The starting design is a helical minibinder of 93 residues, set against a DUF1642 domain-containing protein.

Target sequence: MAEKKNNATKSDVAAAQAAQKIPKAEKKPLDKFGKKEVFKASDKVEYTFQFPGTRAAQAILDESKNGYGVIVDSVYYERIMKDVIVEPLGLDLDYWDEHEGYREVMNAADNFLGGLLN

Starting binder sequence: NIILLIIVIIIIKDFIEDSIKYLKEFREERKKVGEDKLKELQWKYKRKASYALNKQFEKVDILFENSDDKELKKFAVKSLQEIFKIFEEIVDQ

All structures and binding changes here are computed predictions, not laboratory measurements.

The binder rests mainly on its second helix. At one end, K39, Q42 and K46 hydrogen-bond to the target's N118. In the middle, W43 lies against target L61, D110 and G114, while R47 forms salt bridges with target D73 and D110. Farther along, L53, N54, F57 and D61, joined by V77 from the third helix, meet the target loop carrying N66, Y68 and V70.

Q: What do S50G and Y51R, in the binder's second helix, do together?

A: Predicted binding is greatly improved, and this variant becomes the running best. Y51 only grazed target D73, whereas R51 forms salt bridges with D73 and D110 and a hydrogen bond to target Y77. Position 50 just brushes target V70 either way. A long, positive side chain beside acidic residues is the likely benefit, though the mutations are not separated.

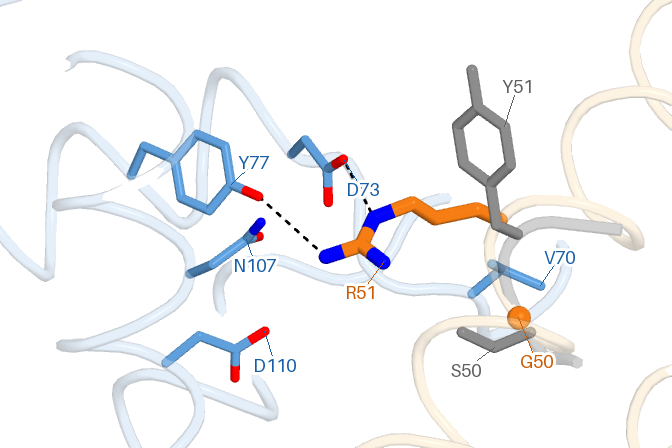
Y51R and S50G near target V70, D73, Y77 and D110, with old side chains gray, new ones orange and target residues blue. Each close-up shows one of several predicted models, with close polar atoms joined by dashes; a bond that most other predictions lack is treated as absent in the text.

Q: How does K39W with R47L fare?

A: It ranks far lower, with no reliable placement on the target. K39 held target N118, and R47 paired with target D73 and D110. Leucine cannot offset those negative charges, though the bulky tryptophan may also contribute.

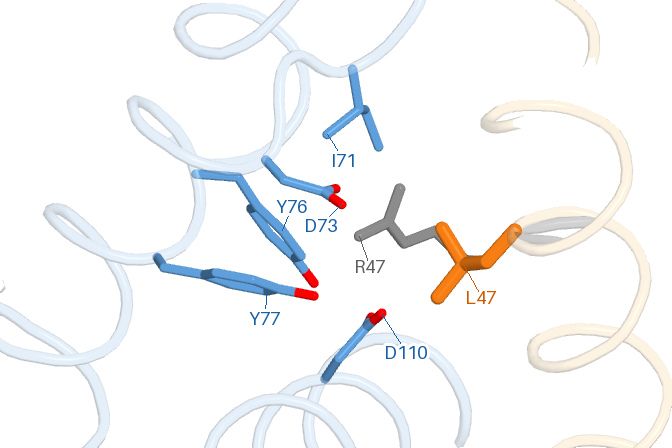
R47L laid onto the earlier design's pose, near target I71, D73, Y76 and D110.

Q: What about E40K and K44Q?

A: The variant ranks higher and becomes the running best. Position 40 still rests against target N111, and Q44 now sits against it too, where K44 made only glancing contact. Removing a negative charge near target E37 may also help.

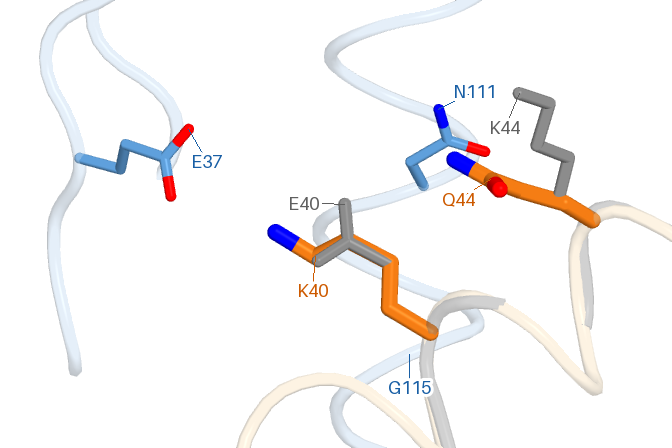
E40K and K44Q beside target E37, N111 and G115.

Q: What happens with K40Y, R51M, Q81I and D92E?

A: The predicted effect is strongly negative, and the binding position becomes uncertain. Methionine cannot make R51's salt bridges, and isoleucine lacks the amide with which Q81 bonded to the backbone of target Y68. Among four mutations, none can be singled out.

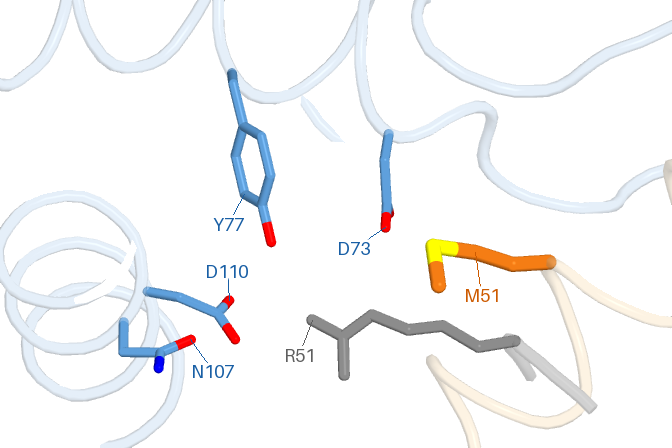
R51M near target D73, Y77 and D110.

Q: What is the effect of W43K with Q44S?

A: The pair is predicted to be very damaging, leaving no dependable model of the complex. W43 covered target L61, I71 and G114 and hydrogen-bonded to D110. Lysine probably cannot replace that broad ring, and serine has less reach toward target N111 than Q44.

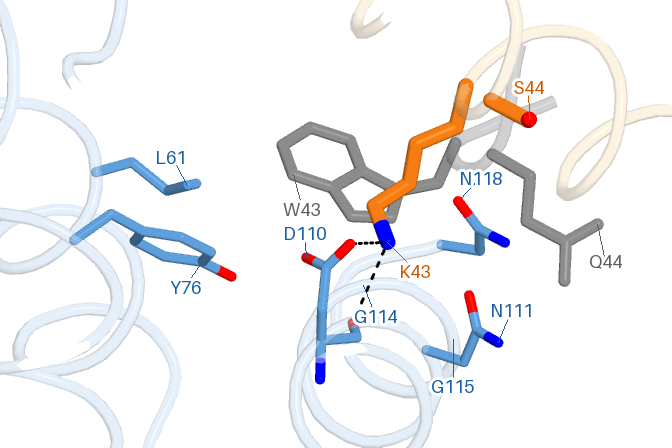
W43K and Q44S among target L61, D110, N111 and G114.

Q: And R47H with R51I?

A: Predicted binding is sharply reduced, and the binder finds no clear position. Both arginines paired with target D73 and D110. A shorter, mostly neutral histidine and a nonpolar isoleucine would leave these acids without their partners.

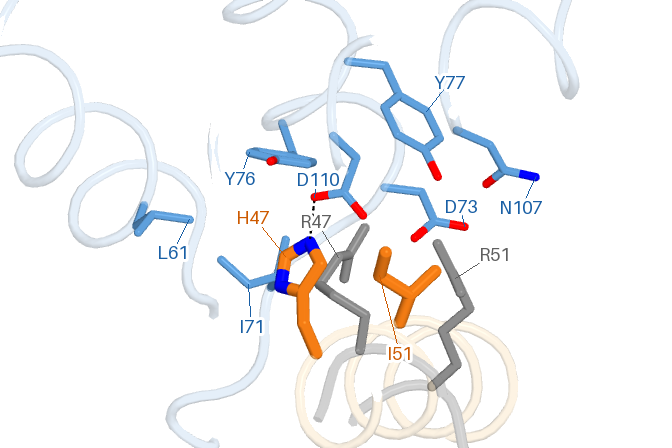
R47H and R51I facing target D73, Y76, Y77 and D110.

Q: Where does Q44N with R51H rank?

A: Far lower than the running best. H51 hydrogen-bonds to target D73, but the salt bridges and the bond to target Y77 are gone, while N44 hardly reaches target N111. A new salt bridge from K40 to target E37 is apparently not enough to compensate.

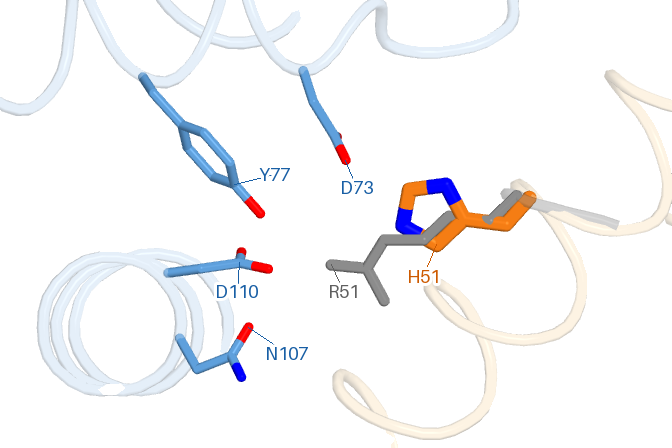
R51H beside target D73, Y77 and D110.

Q: What if Q44N is paired with D61N?

A: Predicted binding is reduced, though less severely. Both new residues keep the old contacts, with target N111 and Y68 respectively. Elsewhere, F57 leaves target V70 and Q81 loses its bond to the Y68 backbone, while K40 reaches target E37 and N54 bonds to the backbone of target I71. These mixed changes offer no clear explanation.

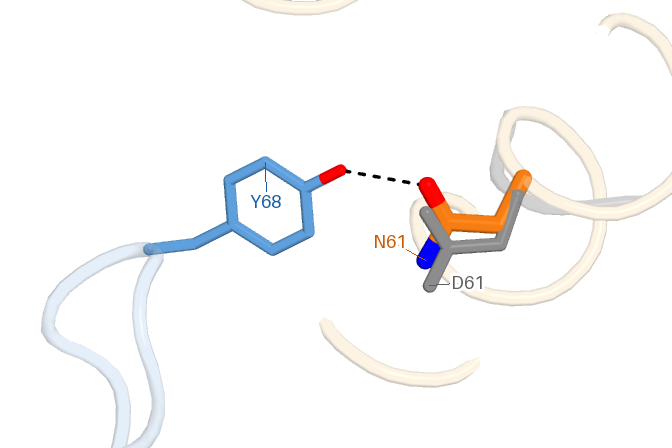
D61N next to target Y68.

Q: How do N1S, K40R, F57A and E58D fare together?

A: They are predicted to be advantageous, and all four carry forward into the new running best. R40 adds a salt bridge to target E37 while staying against N111. A57 keeps target Y68 but gives up V70, and the smaller side chain may let the target loop settle closer: L53 now meets Y68, F84 meets V70, and N54 bonds to the I71 backbone. Positions 1 and 58 make no lasting contact, and the credit cannot be divided.

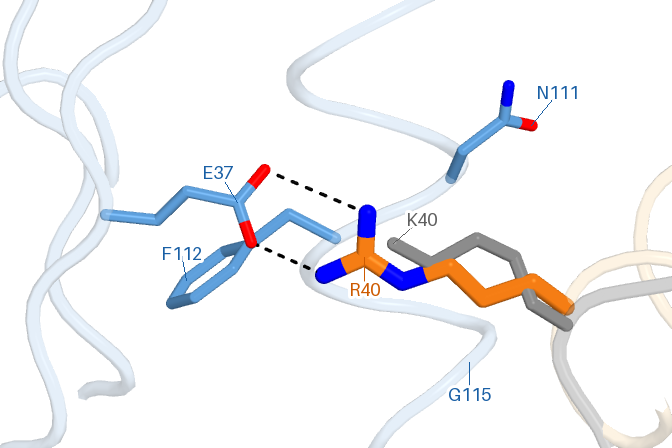
K40R near target E37, N111 and F112.

Q: What comes of K46R and R51I?

A: The variant ranks far lower. R46 preserves the hydrogen bond to target N118, but I51 only skims target D73, losing the salt bridges and the bond to target Y77. F84 also leaves target V70. Position 51 is the likelier cause.

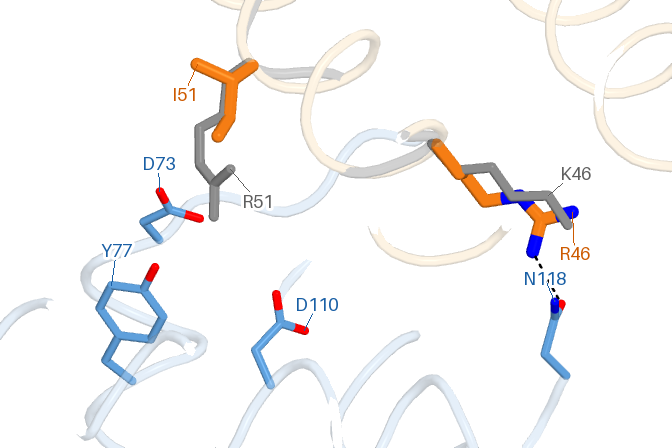
R51I and K46R with target D73, Y77, D110 and N118.

Q: How about A57V with D61K?

A: The predicted effect is strongly negative. Both residues still touch target Y68, but K61 lacks the hydrogen bond that D61 accepted. The contacts of L53 with target Y68, N54 with I71 and F84 with V70 also disappear, suggesting that the fit around this loop is disturbed.

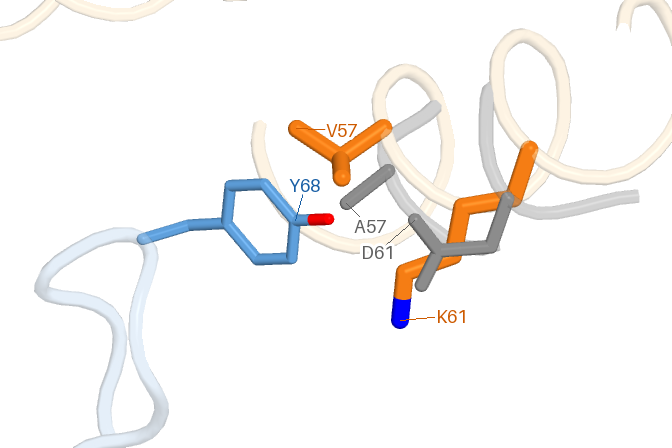
D61K and A57V around target Y68.

Q: What do R40Q, Q44Y, R47K and R51K do?

A: Predicted binding is greatly reduced, with no trustworthy arrangement of the two proteins. Lysine keeps the charge at 47 and 51, but lacks arginine's flat, branched tip for engaging target D73 and D110 together. Shape may therefore matter, although Q40 also gives up the charge facing target E37, and Y44 adds bulk near N111.

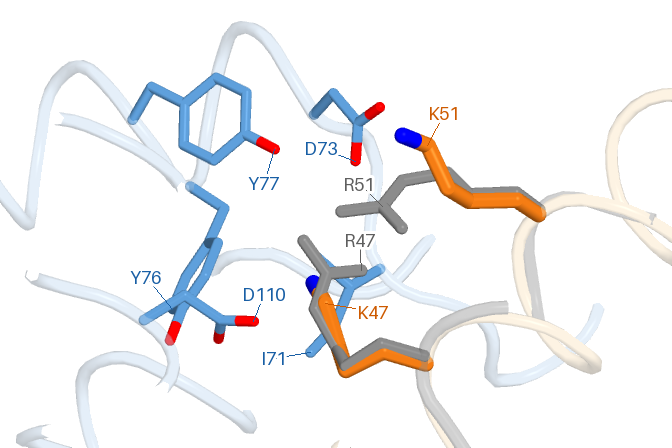
R47K and R51K facing target D73, Y76, Y77 and D110.

Q: What is the result of K39S with W43M?

A: This pair ranks far lower, and its placement is unresolved. Methionine is hydrophobic, but has neither tryptophan's flat surface for target L61 and I71 nor its ring NH for hydrogen bonding. Serine also removes most of the side chain that lay along target N118.

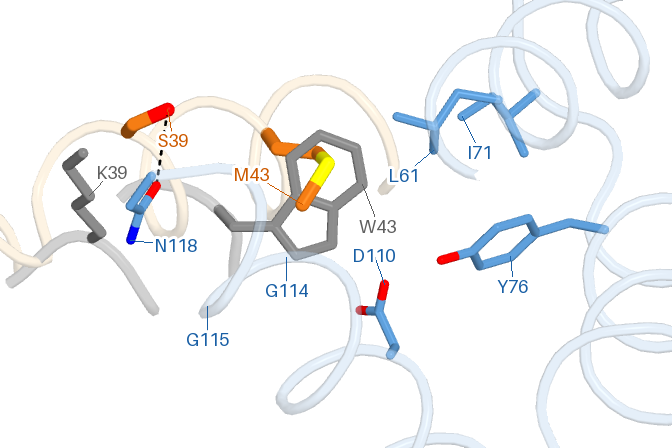
W43M and K39S near target L61, I71, D110 and N118.

Q: And the combination of R47P, A57G, Q81H and D92E?

A: It is predicted to be highly damaging and yields no convincing complex. Proline removes R47's salt bridges and, like glycine, tends to destabilize a helix. The contacts of A57 and Q81 with target Y68 are also at risk, so several causes are plausible.

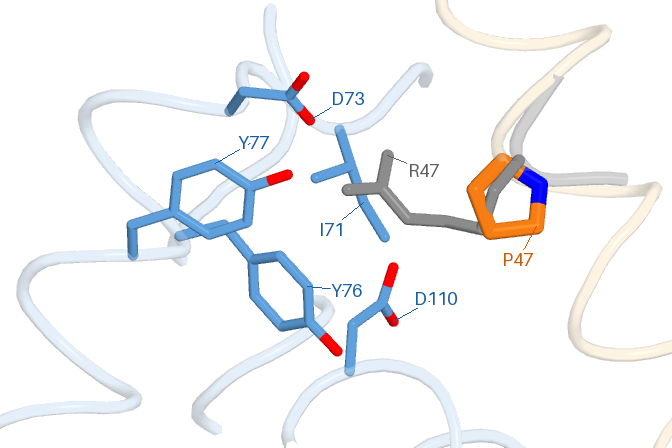
R47P overlaid on the earlier design's pose, beside target I71, D73, Y76 and D110.

Q: How does R47H do alongside A57S?

A: Predicted binding is much reduced, with no settled position. Histidine is probably too short and too weakly charged to link target D73 and D110 as R47 did, while serine places a polar group against target Y68.

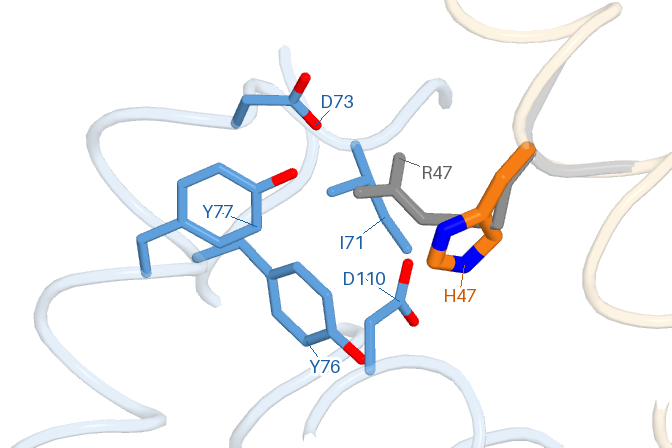
R47H placed on the earlier design's pose, near target D73, Y76 and D110.

Q: What follows from R47E and F84T?

A: The variant ranks far lower and cannot be placed reliably. Glutamate should repel target D73 and D110, which arginine attracted, and threonine offers target V70 much less surface than F84 did.

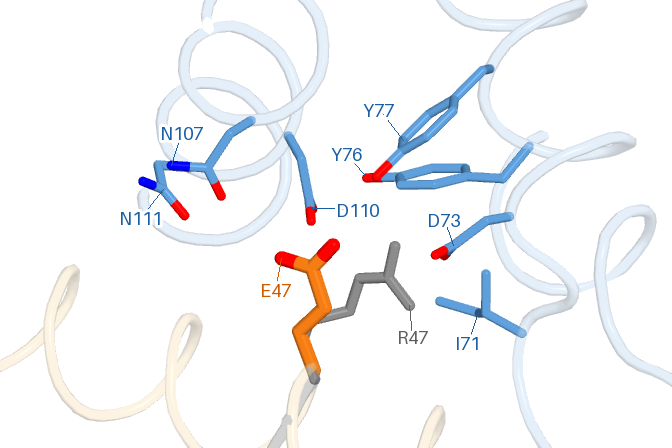
R47E among target I71, D73, Y76 and D110.

Q: What about Q44M with R47M?

A: The predicted effect is strongly negative, and the docking is again uncertain. Methionine might mimic R47's packing against target I71 and Y76, but not its salt bridges. M44 also removes the amide beside target N111.

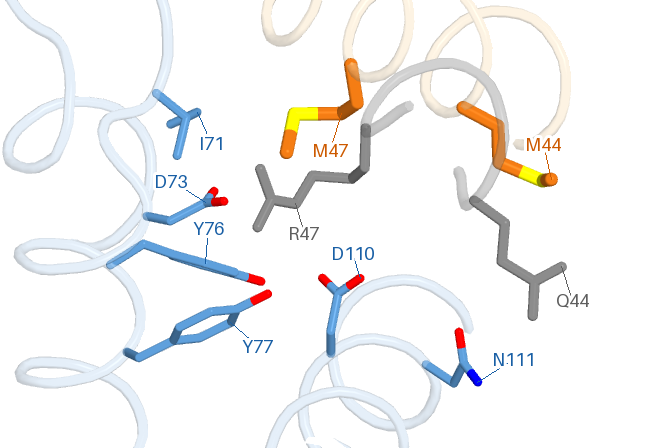
R47M and Q44M near target I71, D73, Y76, D110 and N111.

The best design overall carries N1S, E40R, K44Q, S50G, Y51R, F57A and E58D. It ranks far higher than the start, and its interface is predicted with confidence.

Final binder sequence: SIILLIIVIIIIKDFIEDSIKYLKEFREERKKVGEDKLKRLQWQYKRKAGRALNKQADKVDILFENSDDKELKKFAVKSLQEIFKIFEEIVDQ

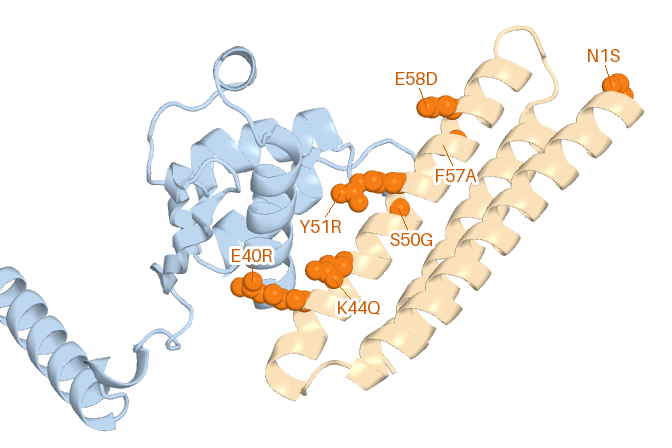
The final complex, with the target pale blue, the binder pale orange and side chains that differ from the start as orange spheres.

The predictions favor a binder with arginines at 47 and 51 facing the target's acidic D73 and D110, and tryptophan at 43 covering target L61, I71 and G114. Every variant replacing one of these ranks far lower, although each also carries other mutations.

Around that center, the predictions favor a positive side chain at 40 for target E37, glutamine at 44 against N111, and the polar K39, Q42 and K46 around N118. The target's Y68 and V70 loop appears to suit a small alanine at 57, nonpolar packing from L53, V77 and F84, and hydrogen bonds from N54, D61 and Q81.

They argue against neutral or acidic replacements for the central arginines, trading W43's ring for a flexible chain, and losing hydrogen bonds to Y68. Even lysine at 47 and 51 cannot be assumed to be a safe substitute.